# Editing an antibody against a Halopelagius protein

An aspartate sits on a loop between two helical stretches of the target, a halobacterial output domain-containing protein from Halopelagius. The binder, an antibody Fv, covers this residue and the hydrophobic surface beside it. All structures and binding effects here come from computation, not measurement.

Target: MNSPNENSNYRPSVAVVEHVAEHLDSDPLALKPLSNAIDPDVLDTFAETGSVAPDSELRFSYLGCDVVVFGDGRVQLSQADDAGDSSDRDE

Starting antibody: VH: EVQLQQSGAELVKPGASVKISCKASGYDFTEYFMNWVKQSRGKSLEWIGYILPLIDFTNYNQRFKGKATLTVDKSSSTAYIQLNSLTSEDSAVYYCARSRYDAMSGMDYWGQGTSVTVSS VL: DIVMTQTTSSLSASLGDRVTISCRASQDIDNYLNWYQQKPDGTVKLLLYYASRLQSGVPSRFSGSGSGTDYSLTISNLEPEDIATYYCQQSDSRPLTFGGGTKLEIK

The predicted pose of the binder on its target:
């Protein structure tokens, strides 16, 4: 039995799933697991206080979204075609 | 160029411990997983676990918890595996292999392997 | 644990042939599948990652395909240097697991 997770608001791994679910207009529980894209504990450890500098970045792709997790725990999404590739994008 | 150089072969008695080193060069040691993989004679490869030196994070295959301990020395860019309470079942070649931390990556560079032979 | 099965343990072919090595996962691994080549001297190289993406420096005669639970490695125009054992490995979930290997021999 899992105990209530009182830290869900402070865990980047949970925030990533929530942001991607909102972006895809989907139920977070229906998404393919984050562990498919990255070890969730790596994200949460990366963002622990004192682990890395607050503006350090950890970048990965999840369900077609480019995800950035910062050392202070912030999570940002961008379109895959907006990611840090050279600026070649066509429509 | 990326290189992973492992320590030499070990011939040891049952009950002993051994520590294998994997010296990395040619890349930022702290930003890649270092995986360890076991290959018993004539058999498939078994993943033991990985360590991410940047944040000192480890993840172990449950089958190797208590048998294997993964560590790093960031100042020398060296990863280690310690194997305890050795038995004949631990006789194998042990590889270190790096990978990026995202799941779309494979283990892109491998050490040459270290043979451990446990004999009575 | 996700079981990876390579039902063909060894395979013989002639130089110039095209061969296909199969790998089956015990559950859907969503293309999180890598292929490795292990030479007789023990040297291991990554050939393909994410089912079909070719690792830098690997000849284009190696290709990957498949989805879900069924994956394949195809080697076209076999060369003598292709004598090796080929392993699939999934990265969909921990622990990472390997197939049993397919040993390729060239006549």
């Amino acid at each position: 039995m899992n105990s209530p997770n009182e830290n869900s608001n402070y865990r980047p791994s949970v925030a990533v799933v929530e942001h991607v679910a909102e972006h895809l207009d989907s139920d977070p529980l229906a998404l393919k697991p984050l562990s498919n894209a990255i070890d969730p504990d790596v994200l949460d450890t990366f963002a622990e206080t004192g682990s890395v500098a607050p503006d350090s970045e950890l970048r990965f792709s999840y369900l077609g979204c480019d995800v950035v997790v910062f050392g202070d725990g912030r999570v940002q999404l961008s379109q895959a075609d907006d990611a840090g590739d050279s600026s070649d994008r066509d429509e | 160029e990326v290189q992973l150089q492992q320590s030499g072969a070990e011939l040891v008695k049952p009950g002993a411990s051994v520590k294998i080193s994997c010296k990395a060069s040619g890349y930022d040691f702290t930003e890649y997983f270092m995986n360890w993989v076991k290959q018993s004679r004539g058999k498939s490869l078994e993943w033991i676990g990985y360590i991410l030196p940047l944040i000192d994070f480890t993840n172990y295959n449950q089958r190797f918890k208590g048998k294997a301990t993964l560590t790093v020395d960031k100042s020398s860019s060296t990863a280690y595996i310690q194997l305890n309470s050795l038995t004949s079942e631990d006789s194998a070649v042990y590889y270190c292999a790096r990978s990026r931390y995202d799941a779309m990556s494979g283990m892109d560079y491998w050490g040459q392997g270290t043979s451990v032979t446990v004999s009575s | 644990d996700i079981v990876m099965t390579q039902t063909t343990s060894s395979l013989s072919a002639s130089l110039g042939d095209r061969v296909t090595i199969s790998c089956r996962a015990s559950q859907d691994i969503d293309n999180y599948l890598n292929w490795y080549q292990q030479k007789p001297d023990g040297t291991v190289k990554l050939l393909l990652y994410y089912a079909s993406r070719l690792q830098s420096g690997v000849p284009s005669r190696f290709s990957g395909s498949g989805s879900g639970t069924d994956y394949s490695l195809t080697i076209s125009n076999l060369e003598p240097e292709d004598i090796a054992t080929y392993y699939c490995q999934q990265s969909d979930s921990r622990p990472l697991t390997f197939g049993g290997g397919t040993k390729l021999e060239i006549k």

Numbering is sequential along each chain, not by an antibody scheme. Initially, heavy-chain Tyr50 and Asn59 hydrogen-bond to that aspartate, target Asp39. Each variant is made from and compared with the incumbent, the best design so far.

## Heavy-chain A103F + light-chain D92Y

If the starting antibody acquires these edits, which way does binding move?

Prediction: Sharply upward, and both carry forward. In heavy-chain CDR3, Phe103 keeps alanine's backbone hydrogen bond to target Ala37 and spreads across Asn36 to Asp39. Light-chain Tyr92 trades a side-chain hydrogen bond to target Asn36 for packing. Burying more surface probably helps, though neither edit is isolated.

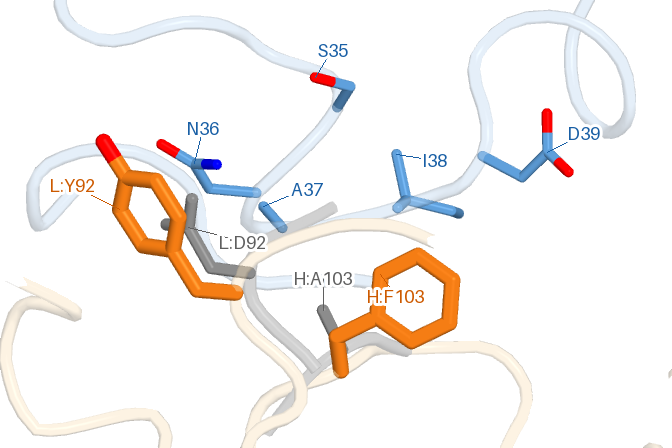
Heavy-chain A103F + light-chain D92Y, with old side chains gray, new ones orange and target Ser35 to Asp39 blue. Each close-up shows one of several predicted models, with close polar atoms joined by dashes; the description keeps to bonds found in a majority of the models.

## Heavy-chain L54I + I55L

Does this swap compromise recognition of the target?

Prediction: Yes, recognition suffers. In heavy-chain CDR2, position 54 loses target Phe46 and position 55 loses Val42, while heavy-chain Tyr101 loses its hydrogen bond to the target's Arg59 backbone. Hydrophobicity hardly changes, so branching seems to matter.

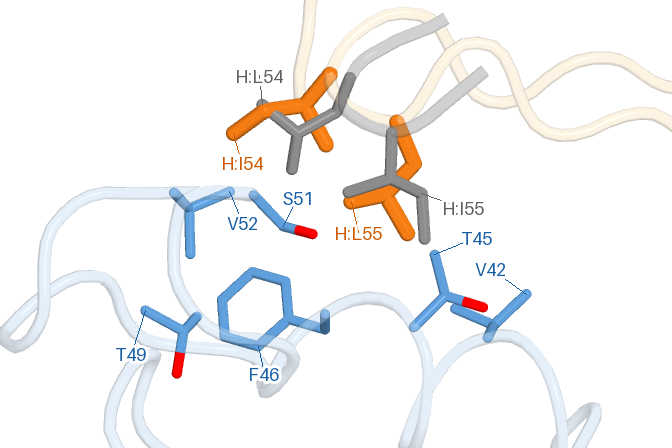
Heavy-chain L54I + I55L near target Val42, Thr45, Phe46 and Val52.

## Heavy-chain Y50V + N59Y

For binding, is this variant an upgrade or a downgrade?

Prediction: A large downgrade. Both hydrogen bonds to target Asp39 disappear, and the pose shifts. Valine's side chain cannot donate to a carboxylate, and the new tyrosine may be too bulky to align with it.

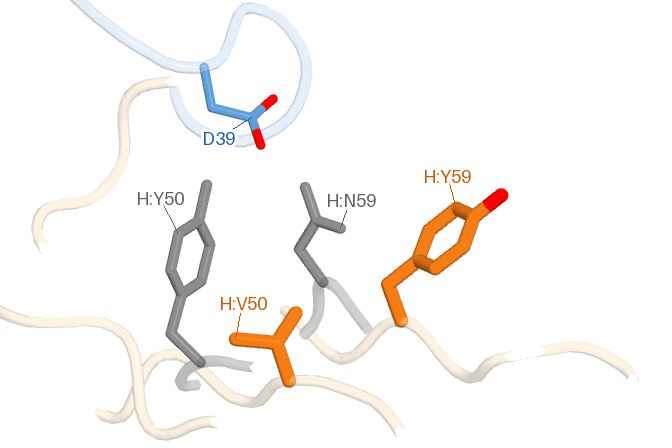
Heavy-chain Y50V + N59Y beside target Asp39.

## Heavy-chain D102T + light-chain L96P

Do these edits give better affinity than the incumbent has?

Prediction: No, far poorer, with no reliable pose. Heavy-chain Asp102 only grazes target Ala37 and Phe60, and light-chain Leu96 makes no lasting contact, so contacts explain little. Proline might distort light-chain CDR3.

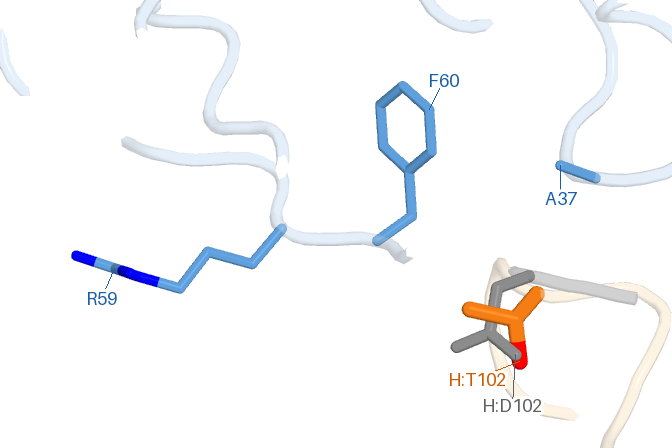
Heavy-chain D102T, overlaid on the earlier pose, near target Ala37, Arg59 and Phe60.

## Heavy-chain M104P

Does M104P do anything to binding at all?

Prediction: Yes, it strengthens it and is kept. Methionine has no stable target contact, while proline brushes target Asn36 and Ala37. Heavy-chain Leu52 and Asp102 gain packing against target Val42 and Phe60 respectively, though some contacts go, including heavy-chain Phe103's backbone hydrogen bond. Proline may stiffen CDR3 in a useful shape.

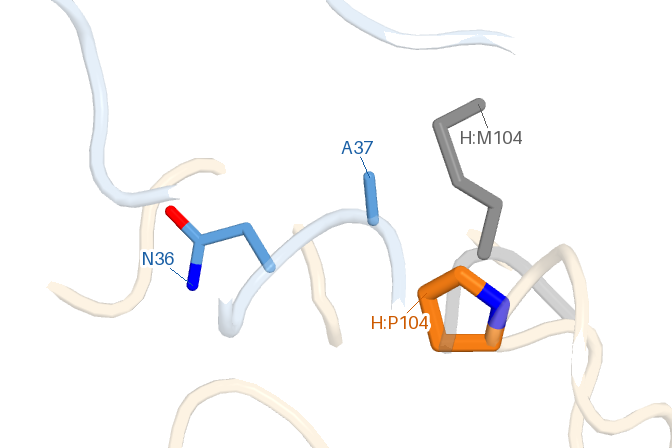
Heavy-chain M104P near target Asn36 and Ala37, with the old binder overlaid on the new pose.

## Heavy-chain Y101L + light-chain Y32K

If the incumbent takes these edits, where does binding go?

Prediction: Steeply downward. Heavy-chain Leu101 still touches target Ile38 and Leu58 but lacks tyrosine's hydrogen bond to the Arg59 backbone. Light-chain Lys32 preserves packing against target Asn36, while heavy-chain Asn59 releases target Asp39. Either edit could be responsible.

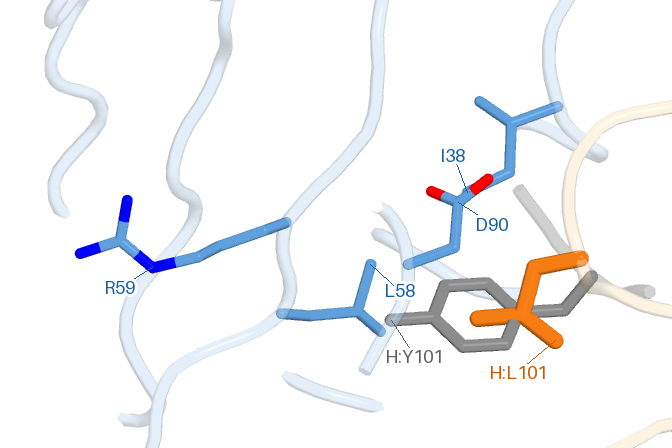
Heavy-chain Y101L near target Ile38, Leu58 and Arg59.

## Heavy-chain Y101S

Does Y101S compromise recognition?

Prediction: Yes, severely, and no dependable pose emerges. Serine keeps a hydroxyl but is probably too short to fill the space by target Ile38 and Leu58 or reach the Arg59 backbone.

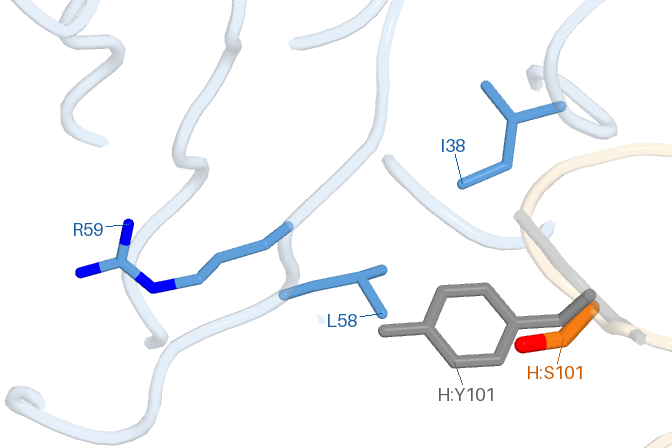
Heavy-chain Y101S with target Ile38, Leu58 and Arg59.

## Light-chain R53K

Is R53K an upgrade or a downgrade for binding?

Prediction: Neither; it is a sideways move and is not kept. Neither residue holds a steady target contact from this CDR2 position, and the charge is unchanged.

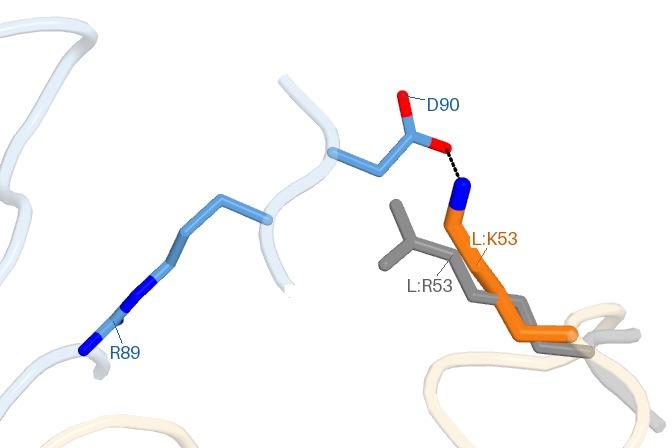
Light-chain R53K with target Arg89 and Asp90.

## Heavy-chain Y101L + light-chain Y92F

Does this pair improve on the incumbent's affinity?

Prediction: No, affinity is poorer. Heavy-chain Leu101 retains target Leu58 but loses Ile38 and the Arg59 hydrogen bond. Light-chain Phe92 only skims target Asn36, which tyrosine packs against. Both losses may contribute.

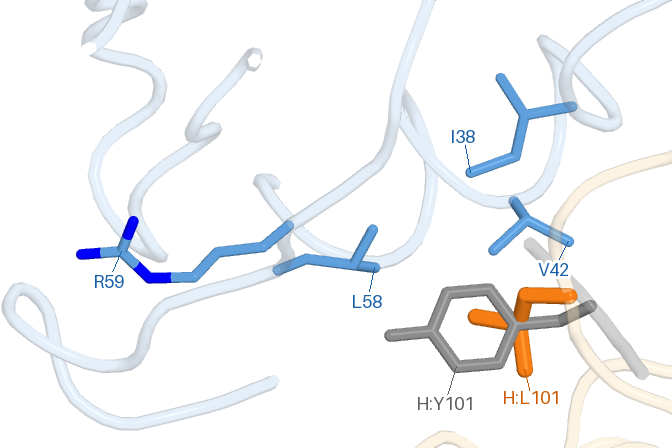
Heavy-chain Y101L among target Ile38, Val42, Leu58 and Arg59.

## Heavy-chain F57H + light-chain Y92D

Do these edits affect binding at all?

Prediction: Yes, they weaken it. Heavy-chain His57 gains a hydrogen bond to target Asp39 but gives up packing against Asp39 and Thr45. Light-chain Asp92 likewise exchanges packing for a hydrogen bond at target Asn36. The polar contacts apparently fail to repay the lost packing.

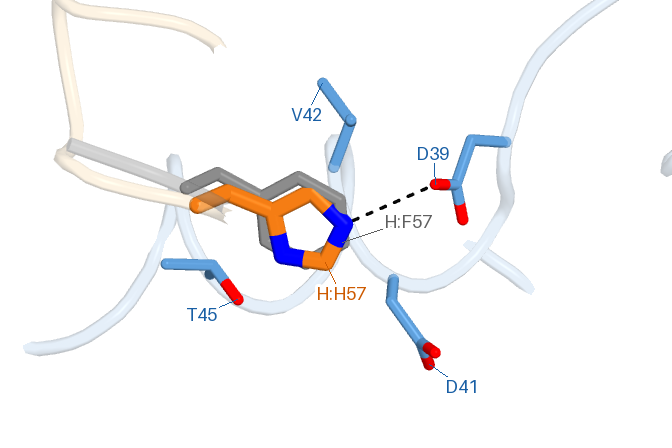
Heavy-chain F57H near target Asp39, Asp41, Val42 and Thr45.

## Light-chain Y92I

If the incumbent acquires Y92I, which way does binding move?

Prediction: Probably nowhere, so tyrosine stays. Isoleucine loses the backbone hydrogen bond to target Asn36 but still rests against it, suggesting that this position needs no aromatic ring.

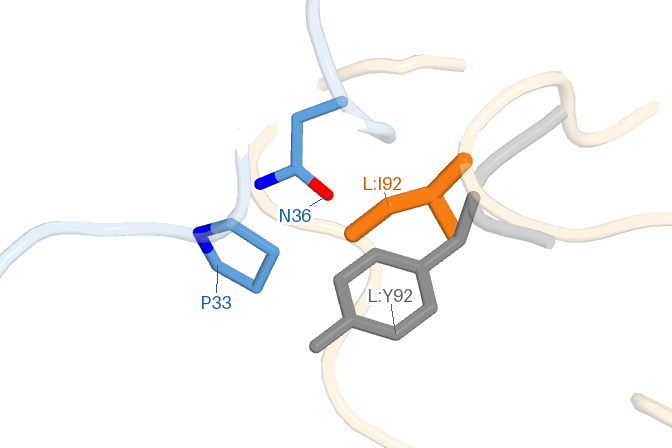
Light-chain Y92I beside target Pro33 and Asn36.

## Heavy-chain I55D + light-chain Y92N

Does this pair compromise recognition?

Prediction: Yes, badly, leaving no trustworthy pose. Heavy-chain Ile55 lies against target Thr45 and Phe46, where burying a charge is probably costly. Losing light-chain Tyr92's packing against target Asn36 may add to that cost.

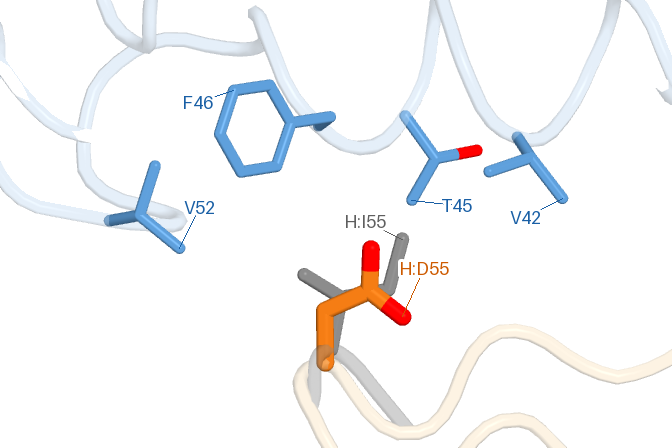
Heavy-chain I55D, overlaid on the earlier pose, near target Val42, Thr45 and Phe46.

## Heavy-chain F57K + Y101E

For binding, is this an upgrade or a downgrade?

Prediction: A major downgrade, with the pose uncertain. Charges replace two rings that cover target Val42, Ile38 and Leu58, a nonpolar surface unlikely to compensate them for shedding water.

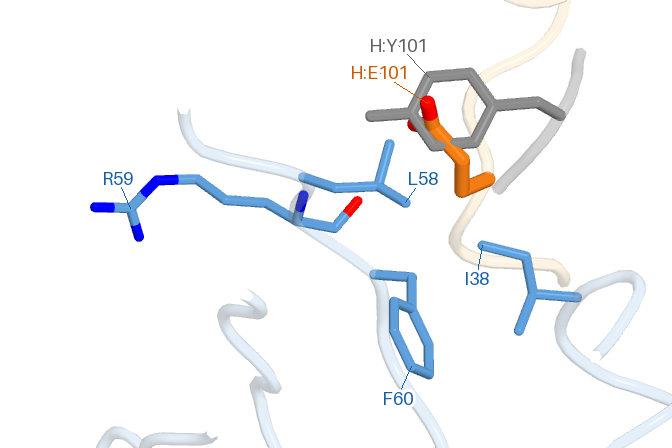
Heavy-chain Y101E near target Ile38, Leu58, Arg59 and Phe60.

## Heavy-chain F57N

Does F57N give better affinity than the incumbent has?

Prediction: No, much poorer, and the binder cannot be placed reliably. Phenylalanine spans target Asp39, Asp41, Val42 and Thr45. Small, polar asparagine probably cannot replace that packing.

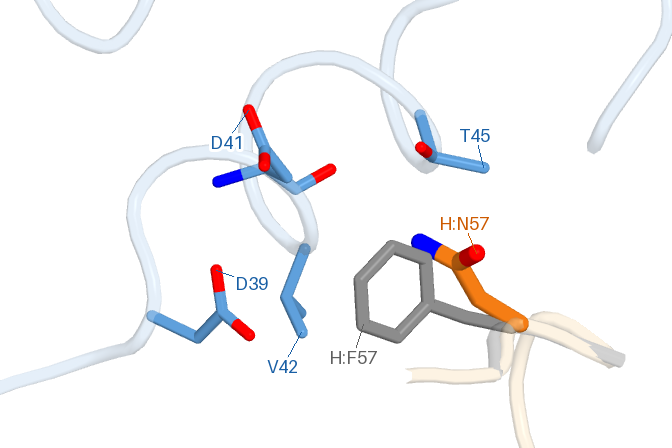
Heavy-chain F57N, overlaid on the earlier pose, near target Asp39, Asp41, Val42 and Thr45.

## Heavy-chain L54W

Does L54W do anything to binding?

Prediction: Yes, it strengthens it, making this variant the incumbent. Tryptophan keeps leucine's contact with target Phe46 and adds Leu58. Its broad ring plausibly bridges hydrophobic surfaces on the helix and strand.

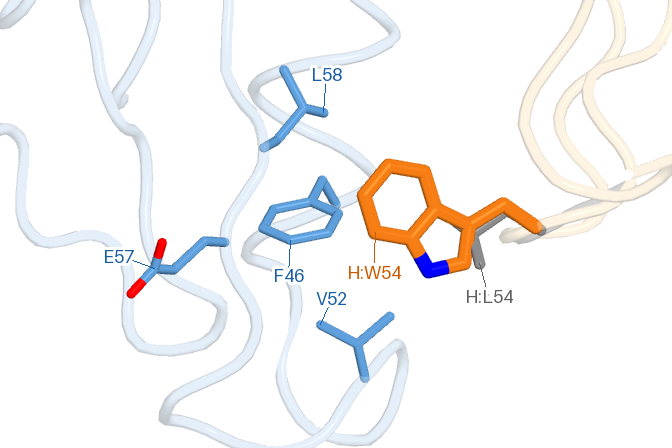
Heavy-chain L54W among target Phe46, Val52, Glu57 and Leu58.

## Heavy-chain F57V + N59K

If the incumbent takes this pair, where does binding go?

Prediction: It stays about flat, and the variant is set aside. Heavy-chain Lys59 replaces a hydrogen bond with salt bridges to target Asp39 and Asp41. Heavy-chain Val57 loses both aspartates, keeping target Val42 and Thr45. Gain and loss may cancel.

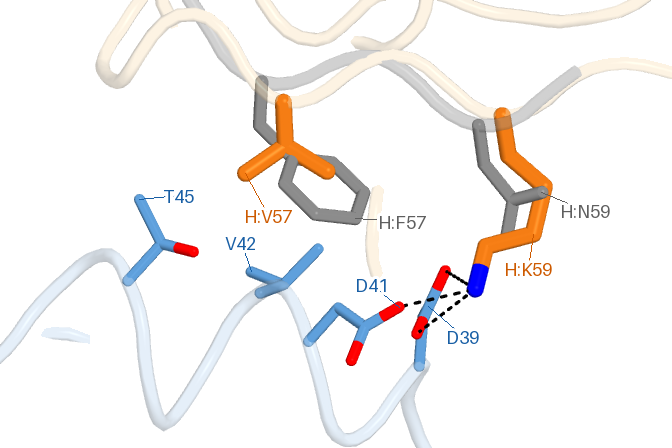
Heavy-chain F57V + N59K near target Asp39, Asp41, Val42 and Thr45.

## Heavy-chain F57Y + N59K

Does this pair compromise recognition?

Prediction: No, recognition improves, and both edits are kept. Heavy-chain Lys59 forms the same salt bridges, while Tyr57 retains phenylalanine's packing and adds a hydrogen bond to target Asp39. Alongside lysine, tyrosine thus outperforms valine, probably by supplying both ring and donor. Lysine's own share is not isolated.

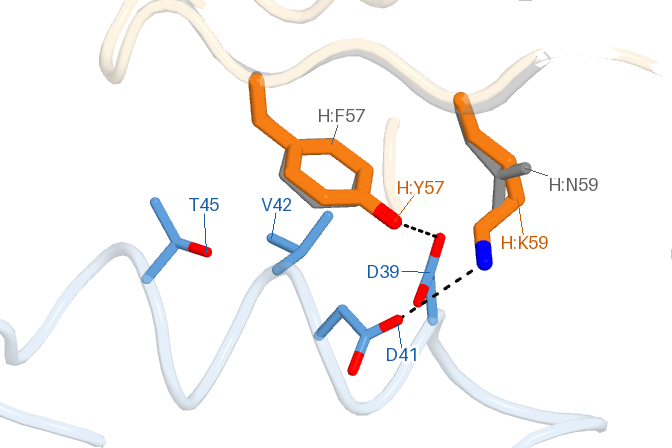
Heavy-chain F57Y + N59K near target Asp39, Asp41, Val42 and Thr45.

## What the target wants

The best design carries heavy-chain L54W + F57Y + N59K + A103F + M104P and light-chain D92Y, and is predicted to bind far better than the start.

Final antibody: VH: EVQLQQSGAELVKPGASVKISCKASGYDFTEYFMNWVKQSRGKSLEWIGYILPWIDYTKYNQRFKGKATLTVDKSSSTAYIQLNSLTSEDSAVYYCARSRYDFPSGMDYWGQGTSVTVSS VL: DIVMTQTTSSLSASLGDRVTISCRASQDIDNYLNWYQQKPDGTVKLLLYYASRLQSGVPSRFSGSGSGTDYSLTISNLEPEDIATYYCQQSYSRPLTFGGGTKLEIK

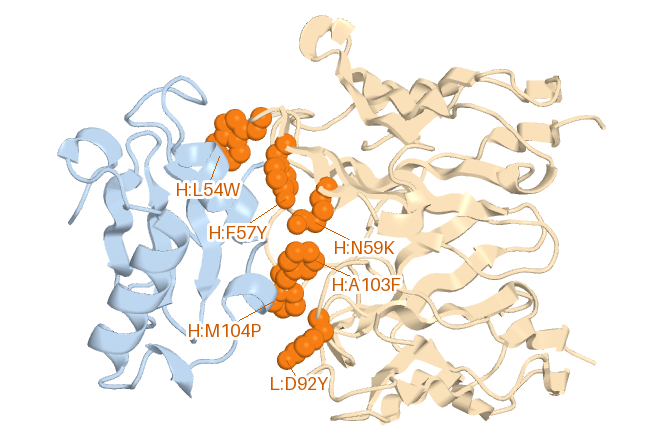
The final complex, with the target pale blue, the binder pale orange and side chains that differ from the start as orange spheres.

The predictions favor donors and positive charge around target Asp39 and Asp41, supplied by heavy-chain Tyr50, Tyr57 and Lys59, with position 57 also packing against the helix. Over the hydrophobic surface, they favor heavy-chain Trp54 and Ile55 at target Phe46, and heavy-chain Tyr101, which covers target Ile38 and Leu58 while reaching the Arg59 backbone.

Near target Asn36 and Ala37, they favor heavy-chain Pro104 and, as a pair, heavy-chain Phe103 with light-chain Tyr92, where isoleucine serves about as well as the tyrosine. They disfavor small polar residues at heavy-chain 57 and 101, and combinations that put charges on the hydrophobic surface or strip target Asp39 of its partners.